Mutations in a minibinder designed against phosphoribosyl-AMP cyclohydrolase

The target is phosphoribosyl-AMP cyclohydrolase.

Target sequence: MEKLQLDELDFSKHNGLIPVVALSSETGEVLMQAYANLEALKLTQSSGYAHYWSRSRGKLWKKGETSGNLQKIEKILVDCDADALVYQVLQKGPVCHTGEGSCFYRELVKDLT

Starting binder sequence: MSRRERIEMMIDYNIYRVYLVFQEIDRLEEQIRRGEGGSVEELRRRIRELERELEYLYDIINYLIRLRNQ

Co-folded model of the target and the binder:
Amino acid sequence: MEKLQLDELDFSKHNGLIPVVALSSETGEVLMQAYANLEALKLTQSSGYAHYWSRSRGKLWKKGETSGNLQKIEKILVDCDADALVYQVLQKGPVCHTGEGSCFYRELVKDLT
Amino acid sequence: MSRRERIEMMIDYNIYRVYLVFQEIDRLEEQIRRGEGGSVEELRRRIRELERELEYLYDIINYLIRLRNQ
Repeated sequence: MEKLQLDELDFSKHNGLIPVVALSSETGEVLMQAYANLEALKLTQSSGYAHYWSRSRGKLWKKGETSGNLQKIEKILVDCDADALVYQVLQKGPVCHTGEGSCFYRELVKDLT
Repeated sequence: MSRRERIEMMIDYNIYRVYLVFQEIDRLEEQIRRGEGGSVEELRRRIRELERELEYLYDIINYLIRLRNQ
């Protein structure tokens, strides 16, 4: 598989941010979606744990730091345009603040009639 | 060196410090798993101290990022 360096990522489409989907390495389940800036990615690489950038709070955060529900990085995948990422993670405990194993636990109806 | 470049260097330095703290936490957790290194309670106390240091380092990094973006 082709390897990319951090400076090959395209941060331009979201004002210095890149969208990230976290995926369970154990189940293949989509866990959550968030954003990372360059500093969050540097911390993710160096620590081995998922870090994100909170757009609403304007700050860097480590997923699970307070709750202990950390996301240990197994692999970071880059899309073909280098403008989106997948964190493949070993998830400790619930992902969502609601206590769910994934933030994607609700379904949009297919037919609004 | 510009103001922005000096701030970015400080950010990078503190990210490196975070890396070092995570390496030490991983080492101590492995000692607990292997039953090595003496008292588990003392090892866990040391880990809690390192976790508090991480909180401090994250605050510094977040402050520096805000400062760079002004």

All structures and binding effects described here are computed with a model, not measured.

The first variant carries Y58→F in the binder's second helix, and it ranks worse than the starting design. The original tyrosine lies against target L43, H51, K62 and E65 and hydrogen-bonds to H51. Phenylalanine keeps the ring but lacks the hydroxyl, and the model cannot place the variant reliably, which suggests that the hydrogen bond matters. The starting design remains the baseline, meaning the best design so far and the parent of each new variant.

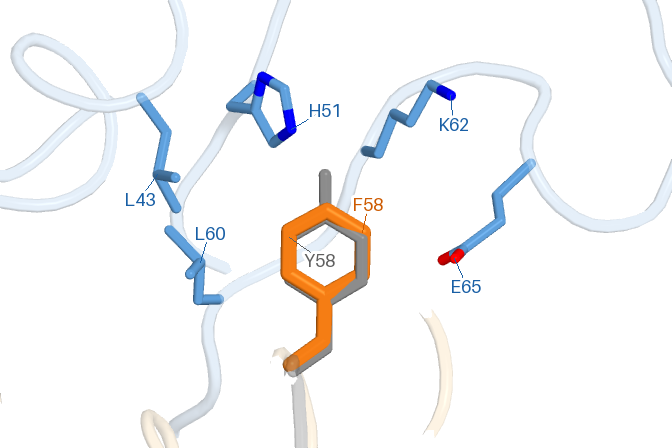
Binder Y58→F overlaid on the baseline pose near target L43, H51 and K62, with the old side chain gray, the new one orange and target residues blue. Throughout, dashed lines are the polar contacts of just the one model drawn; the text follows the consensus of the predictions, so the two can differ.

Y58→N, at the same binder position, is disfavored by the calculation. Asparagine can form hydrogen bonds, but it is probably too short to reach target H51 and has no ring to cover L43. The binding mode becomes uncertain. Taken together, the two substitutions suggest that this site needs both the ring and its polar tip.

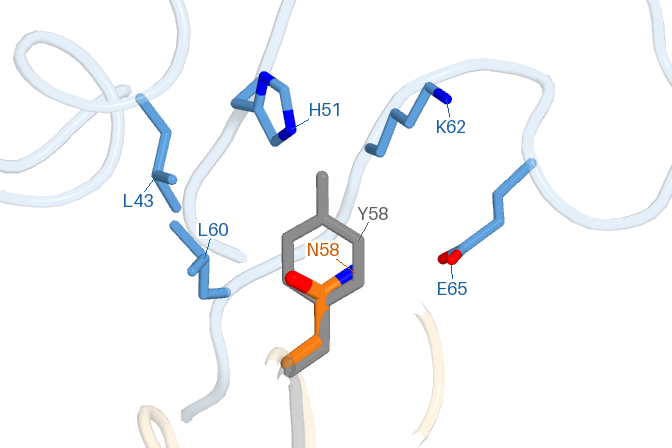
Binder Y58→N overlaid on the baseline pose near target L43, H51 and K62.

For Y19→F, in the binder's first helix, the predicted effect is negative. Y19 rests against S46, a small polar residue on a target helix, and no dependable pose emerges with phenylalanine. The tyrosine has no modelled hydrogen bond to lose, so the contacts offer little explanation, although a wholly nonpolar group may suit this location poorly.

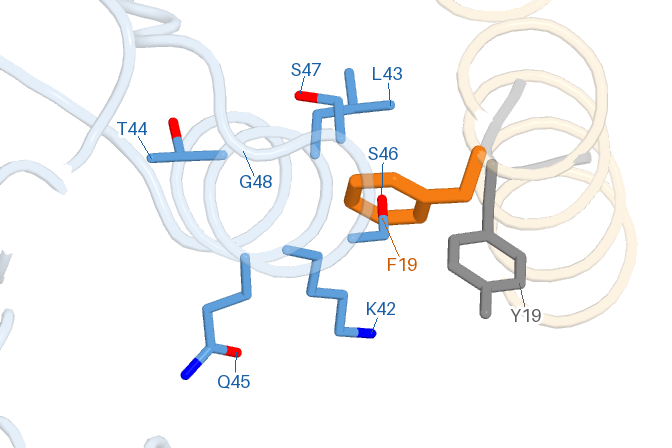
Binder Y19→F overlaid on the baseline pose near target S46 and S47.

Combining D12→W with N62→K gives weaker predicted binding. In the baseline, binder D12 forms a salt bridge with target K42, while binder N62 touches target K59 and L60 and hydrogen-bonds to the L60 backbone. Tryptophan removes the negative charge, and the new lysine would bring a positive one close to K59. Either mutation could account for the poorly defined complex.

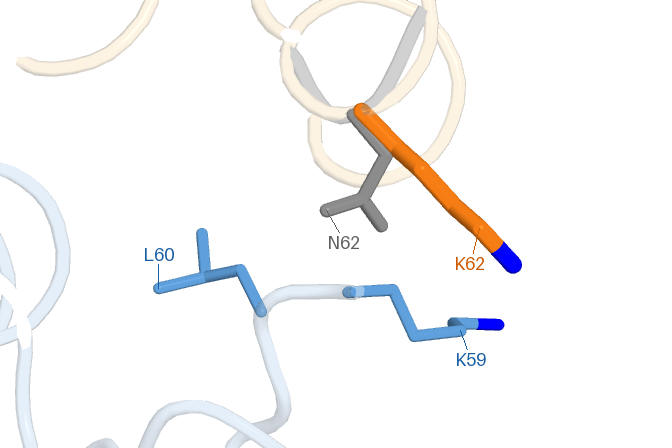
Binder N62→K overlaid on the baseline pose near target K59 and L60.

The pair D26→W and R66→Q ranks worse. Binder D26, in the first helix, has no persistent partner, and binder R66, in the second, only grazes target R57, G58 and K59. The model nonetheless fails to settle on a pose. These sparse contacts do not explain the result, and the two mutations cannot be judged separately.

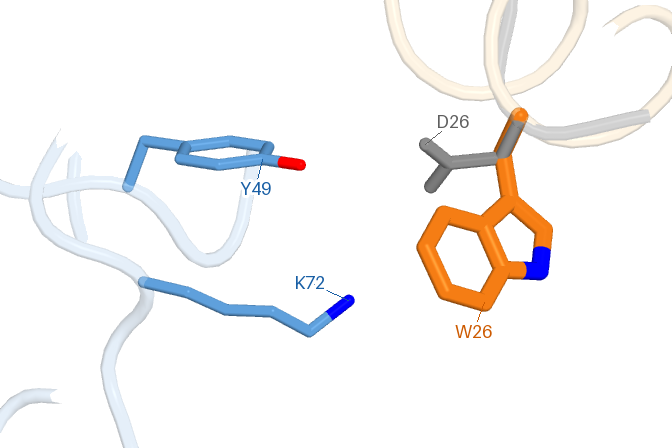
Binder D26→W overlaid on the baseline pose near target Y49 and K72.

F22→W together with N62→G is predicted to be damaging. Binder F22 nestles against target S47, Y49 and K62, where a larger ring may not fit. Glycine removes the side chain that meets target K59 and L60, and it also tends to destabilize helices. The variant has no reliable placement, and either change could be responsible.

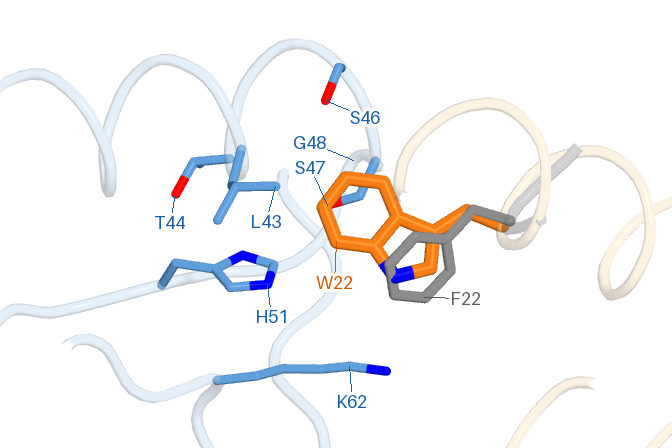
Binder F22→W overlaid on the baseline pose near target S47, H51 and K62.

Predicted binding is weaker with F22→L alone. Leucine is still hydrophobic, but it lacks the broad, flat face that phenylalanine presents to target S47, Y49 and K62. The pose becomes uncertain, suggesting that the shape of this side chain counts as well as its hydrophobicity.

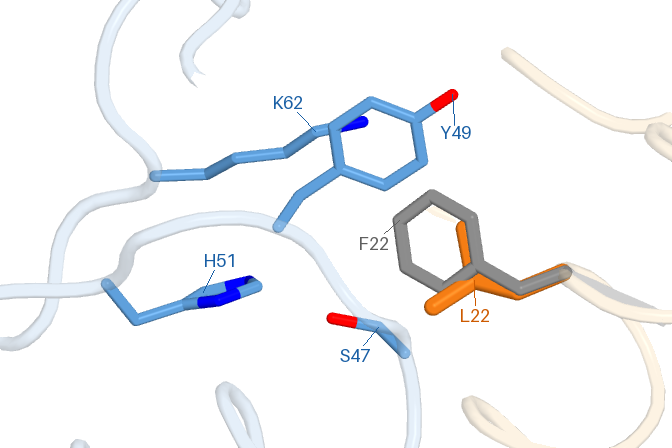
Binder F22→L overlaid on the baseline pose near target S47, Y49, H51 and K62.

The calculation disfavors the double mutation D12→N and Y19→L. Asparagine is close to aspartate in size but cannot form the salt bridge with target K42, and leucine puts a purely nonpolar group beside target S46. No well-defined complex is obtained, and this variant alone cannot show how much each mutation contributes.

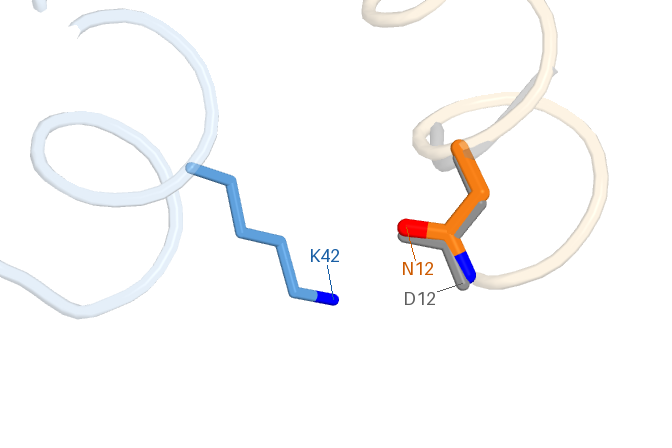
Binder D12→N overlaid on the baseline pose near target K42.

F22→S has a negative predicted effect. Serine would leave empty most of the space that the binder's ring fills beside target S47, Y49 and K62. That loss of packing plausibly explains why the model cannot position the binder with confidence.

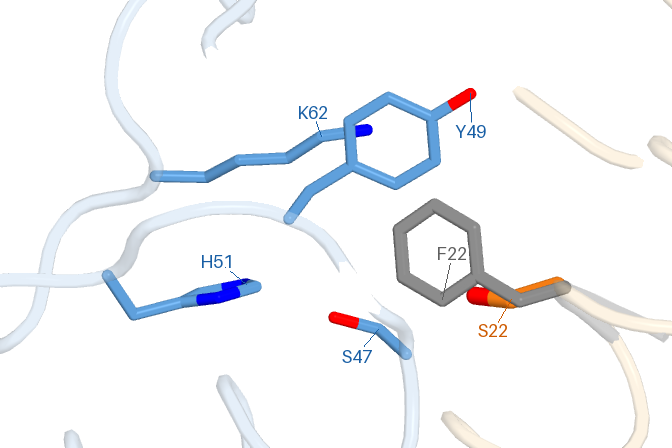
Binder F22→S overlaid on the baseline pose near target S47, Y49, H51 and K62.

With F22→N, the variant ranks below the baseline and lacks a trustworthy pose. A small polar amide is probably a poor substitute for a ring lying against target Y49 and K62. Aliphatic and polar replacements alike point to phenylalanine as a good match for this site.

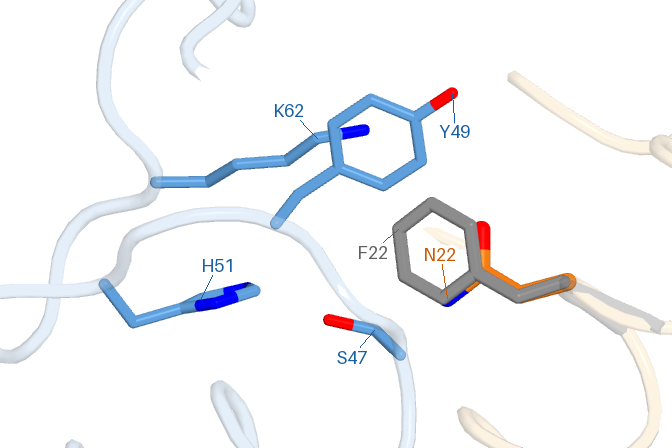
Binder F22→N overlaid on the baseline pose near target S47, Y49, H51 and K62.

I15→W, in the binder's first helix, is predicted to be damaging. The isoleucine fits against E39, K42 and L43 on one face of a target helix. Tryptophan is much bulkier and may hold the two helices apart, although the modelled complex is too uncertain to confirm a clash.

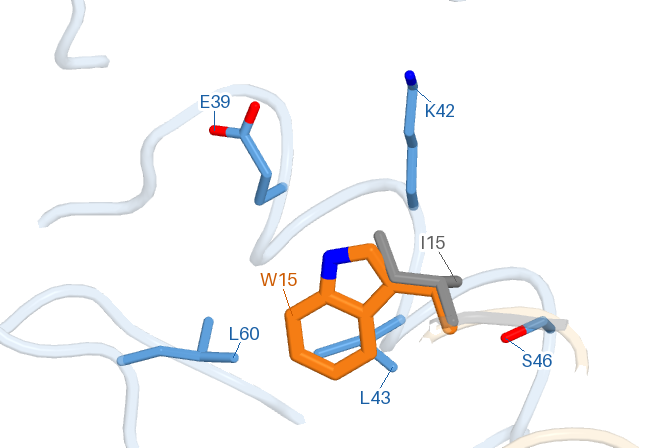
Binder I15→W overlaid on the baseline pose near target E39, K42 and L43.

Y19→L on its own ranks worse, with no convincing placement on the target. This mutation is therefore unfavorable even when binder D12 is intact. Like phenylalanine, leucine leaves nothing polar at the position facing target S46, which may be their shared drawback.

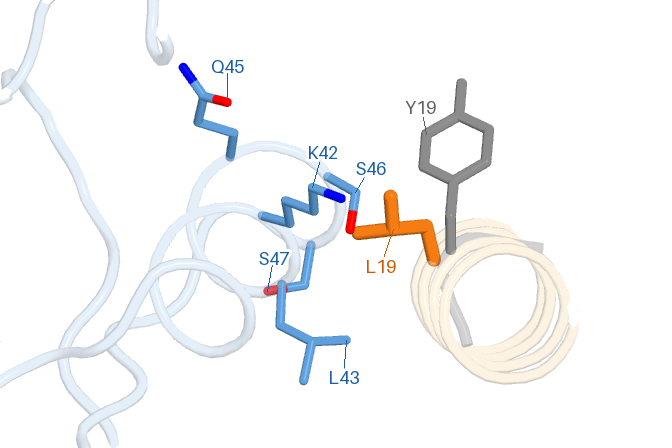
Binder Y19→L overlaid on the baseline pose near target S46 and S47.

For N62→T, predicted binding is weaker. The binder's asparagine reaches across to a target strand and hydrogen-bonds to the backbone of L60. Threonine is shorter, may be unable to make that bond, and is less suited to a helix. The pose is again unresolved.

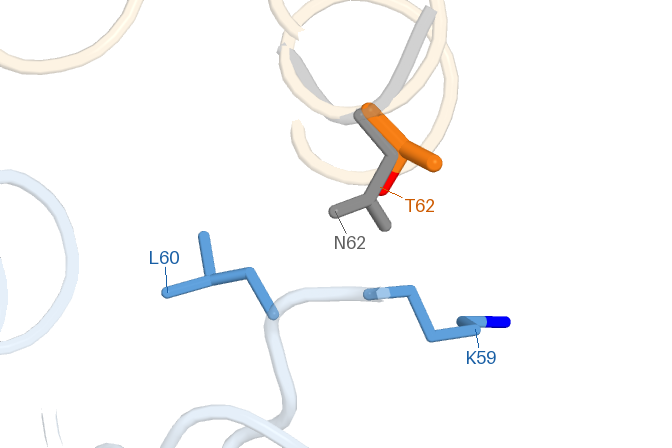
Binder N62→T overlaid on the baseline pose near target K59 and L60.

The mutation D12→E is disfavored by the calculation. Glutamate retains the charge that pairs with target K42 but adds a methylene group, and the model no longer finds a firm pose. The salt bridge may depend on the shorter side chain. That so conservative a change unsettles the complex may also mean that the starting design, still the baseline, is only marginally placed.

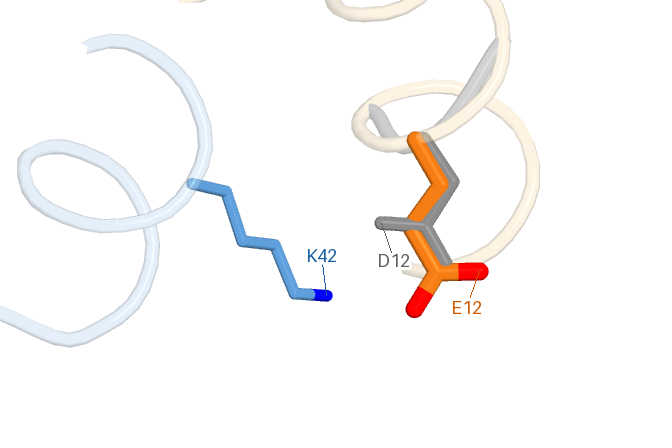
Binder D12→E overlaid on the baseline pose near target K42.

Y19→K ranks far better and becomes the new baseline. The binder's lysine lies against target S46 just as the tyrosine does, so no new contact explains the large gain. One reading consistent with the phenylalanine and leucine results is that this position prefers a polar end. Lysine can lay its flexible chain along the serine while keeping its charge in water.

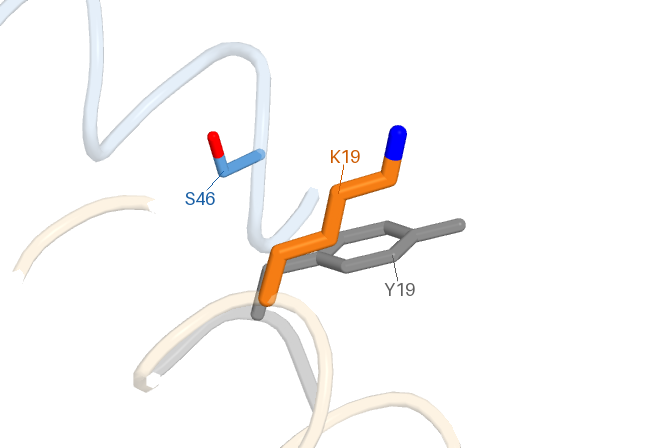
Binder Y19→K beside target S46.

Adding N69→D, near the binder's C terminus, is predicted to be advantageous, and the mutation is carried forward with K19. Neither asparagine nor aspartate makes a lasting contact with the target here. Elsewhere, binder F22 regains packing against target K62, a contact seen in the starting design. The benefit appears indirect, and the contacts do not reveal how it arises.

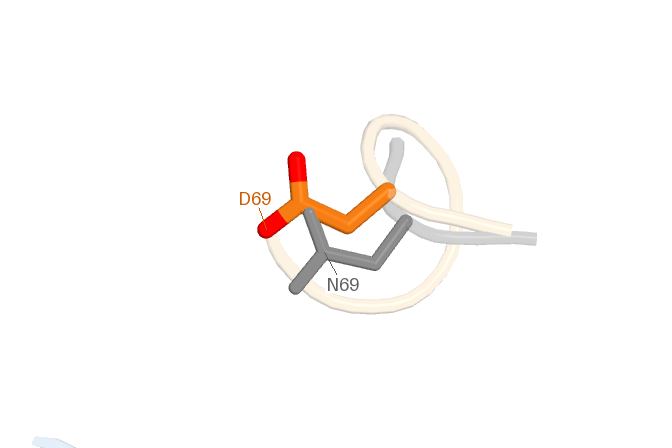
Binder N69→D, with no target residue close enough to be drawn.

With L43→K and Y56→R, both in the binder's second helix, predicted binding is far stronger, and this variant takes over as the baseline. Neither position holds a steady target contact before or after mutation. The new interactions form on the first helix, where binder D26 packs against and hydrogen-bonds to target Y49, and binder E29 hydrogen-bonds to target S67. Replacing two hydrophobic side chains with charged, helix-compatible ones may favor a better-seated binder, but neither mutation can be credited individually.

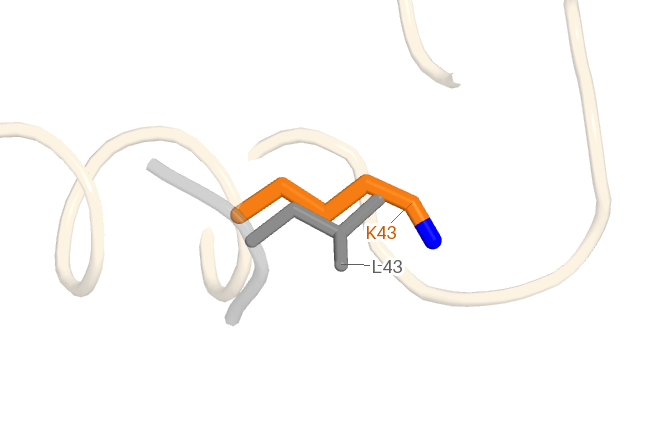
Binder L43→K, with no target residue close enough to be drawn.

The predicted effect of E51→Q with R68→K is negative, so neither is kept. In the baseline, binder E51 touches T66 and hydrogen-bonds to the backbone of S67, both in a target loop, whereas glutamine makes no steady contact. Binder K68 preserves the salt bridge that arginine forms with target E39. Also lost are the hydrogen bond from binder E29 to target S67 and a salt bridge from binder E55 to target K62. The losses cluster around the loop, making E51→Q the likelier cause, though it is not tested alone.

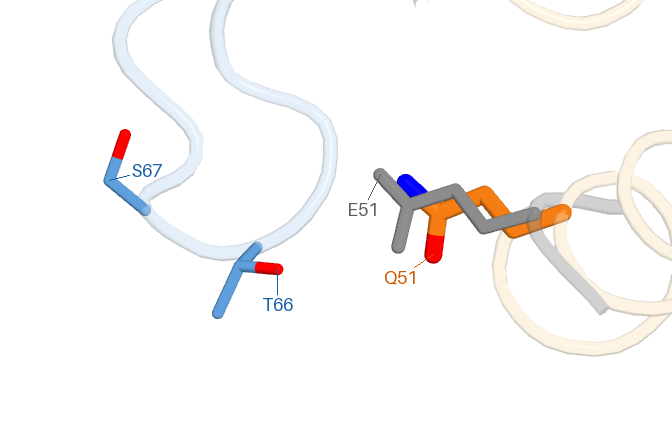
Binder E51→Q near target T66 and S67.

I15→Q ranks far worse than the baseline and is discarded. Glutamine still touches target L43 and adds a hydrogen bond to the backbone of target E39, but it gives up the isoleucine's packing against E39 and K42. Farther away, binder D26 stops packing against target Y49, and binder E29 and E51 lose their hydrogen bonds to target S67. Together with the tryptophan result, this suggests that a compact hydrophobic residue here seats the whole binder, a role that one added hydrogen bond cannot replace.

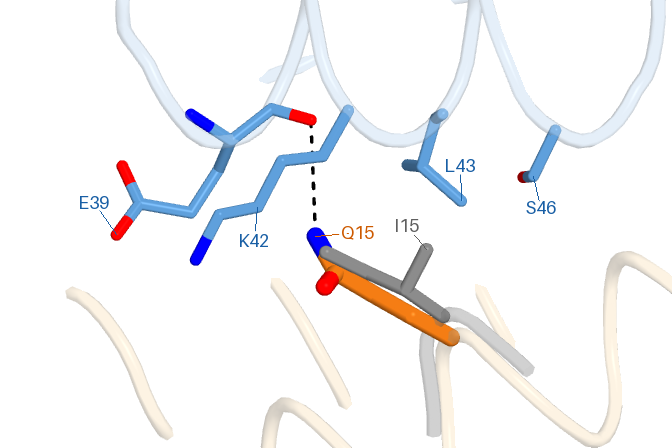
Binder I15→Q near target E39, K42, L43 and S46.

The best design overall carries Y19→K, L43→K, Y56→R and N69→D. It ranks far better than the starting design, and its interface is predicted with confidence.

Final binder sequence: MSRRERIEMMIDYNIYRVKLVFQEIDRLEEQIRRGEGGSVEEKRRRIRELERELERLYDIINYLIRLRDQ

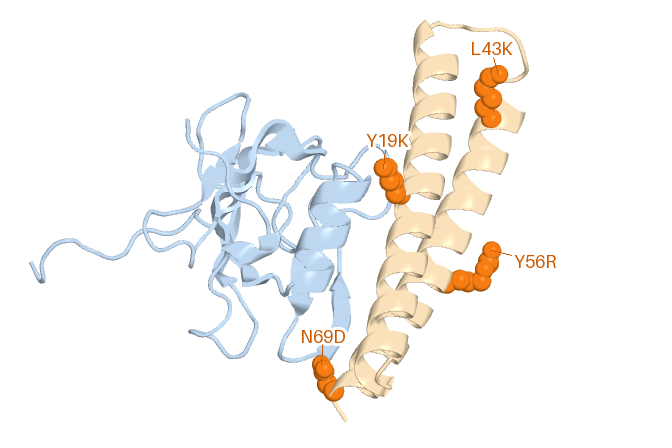
The final complex, with the target pale blue, the binder pale orange and the side chains that differ from the start shown as orange spheres.

For this target, the predictions favor a closely fitted hydrophobic center. A compact, branched side chain at binder position 15 covers target E39, K42 and L43. Phenylalanine at 22 lies among target S47, Y49, H51, K62 and L70, and tyrosine at 58 packs against target L43 while hydrogen-bonding to H51. Binder V18, I61 and I65, which are not varied, extend this surface over target L43, L60 and W53.

Around the center, the predictions favor polar residues of suitable length and charge: aspartate at binder position 12 for target K42, asparagine at 62 for the target L60 backbone, and lysine at 19 beside target S46. In the final model, acidic binder residues D26, E29, E51 and E55 engage target loop residues Y49, S67, T66 and K62, and binder R68 pairs with target E39. The charged residues K43, R56 and D69 are favored as a set despite having no steady target contact.

The calculation argues against bulky or polar replacements at binder position 15, smaller side chains at 22, purely nonpolar ones at 19, and loss of the hydroxyl at 58. It also disfavors lengthening D12, shortening N62 and, less certainly, neutralizing E51. Results obtained on the starting design leave the variant poses unresolved, so they say more about which residues to keep than about why.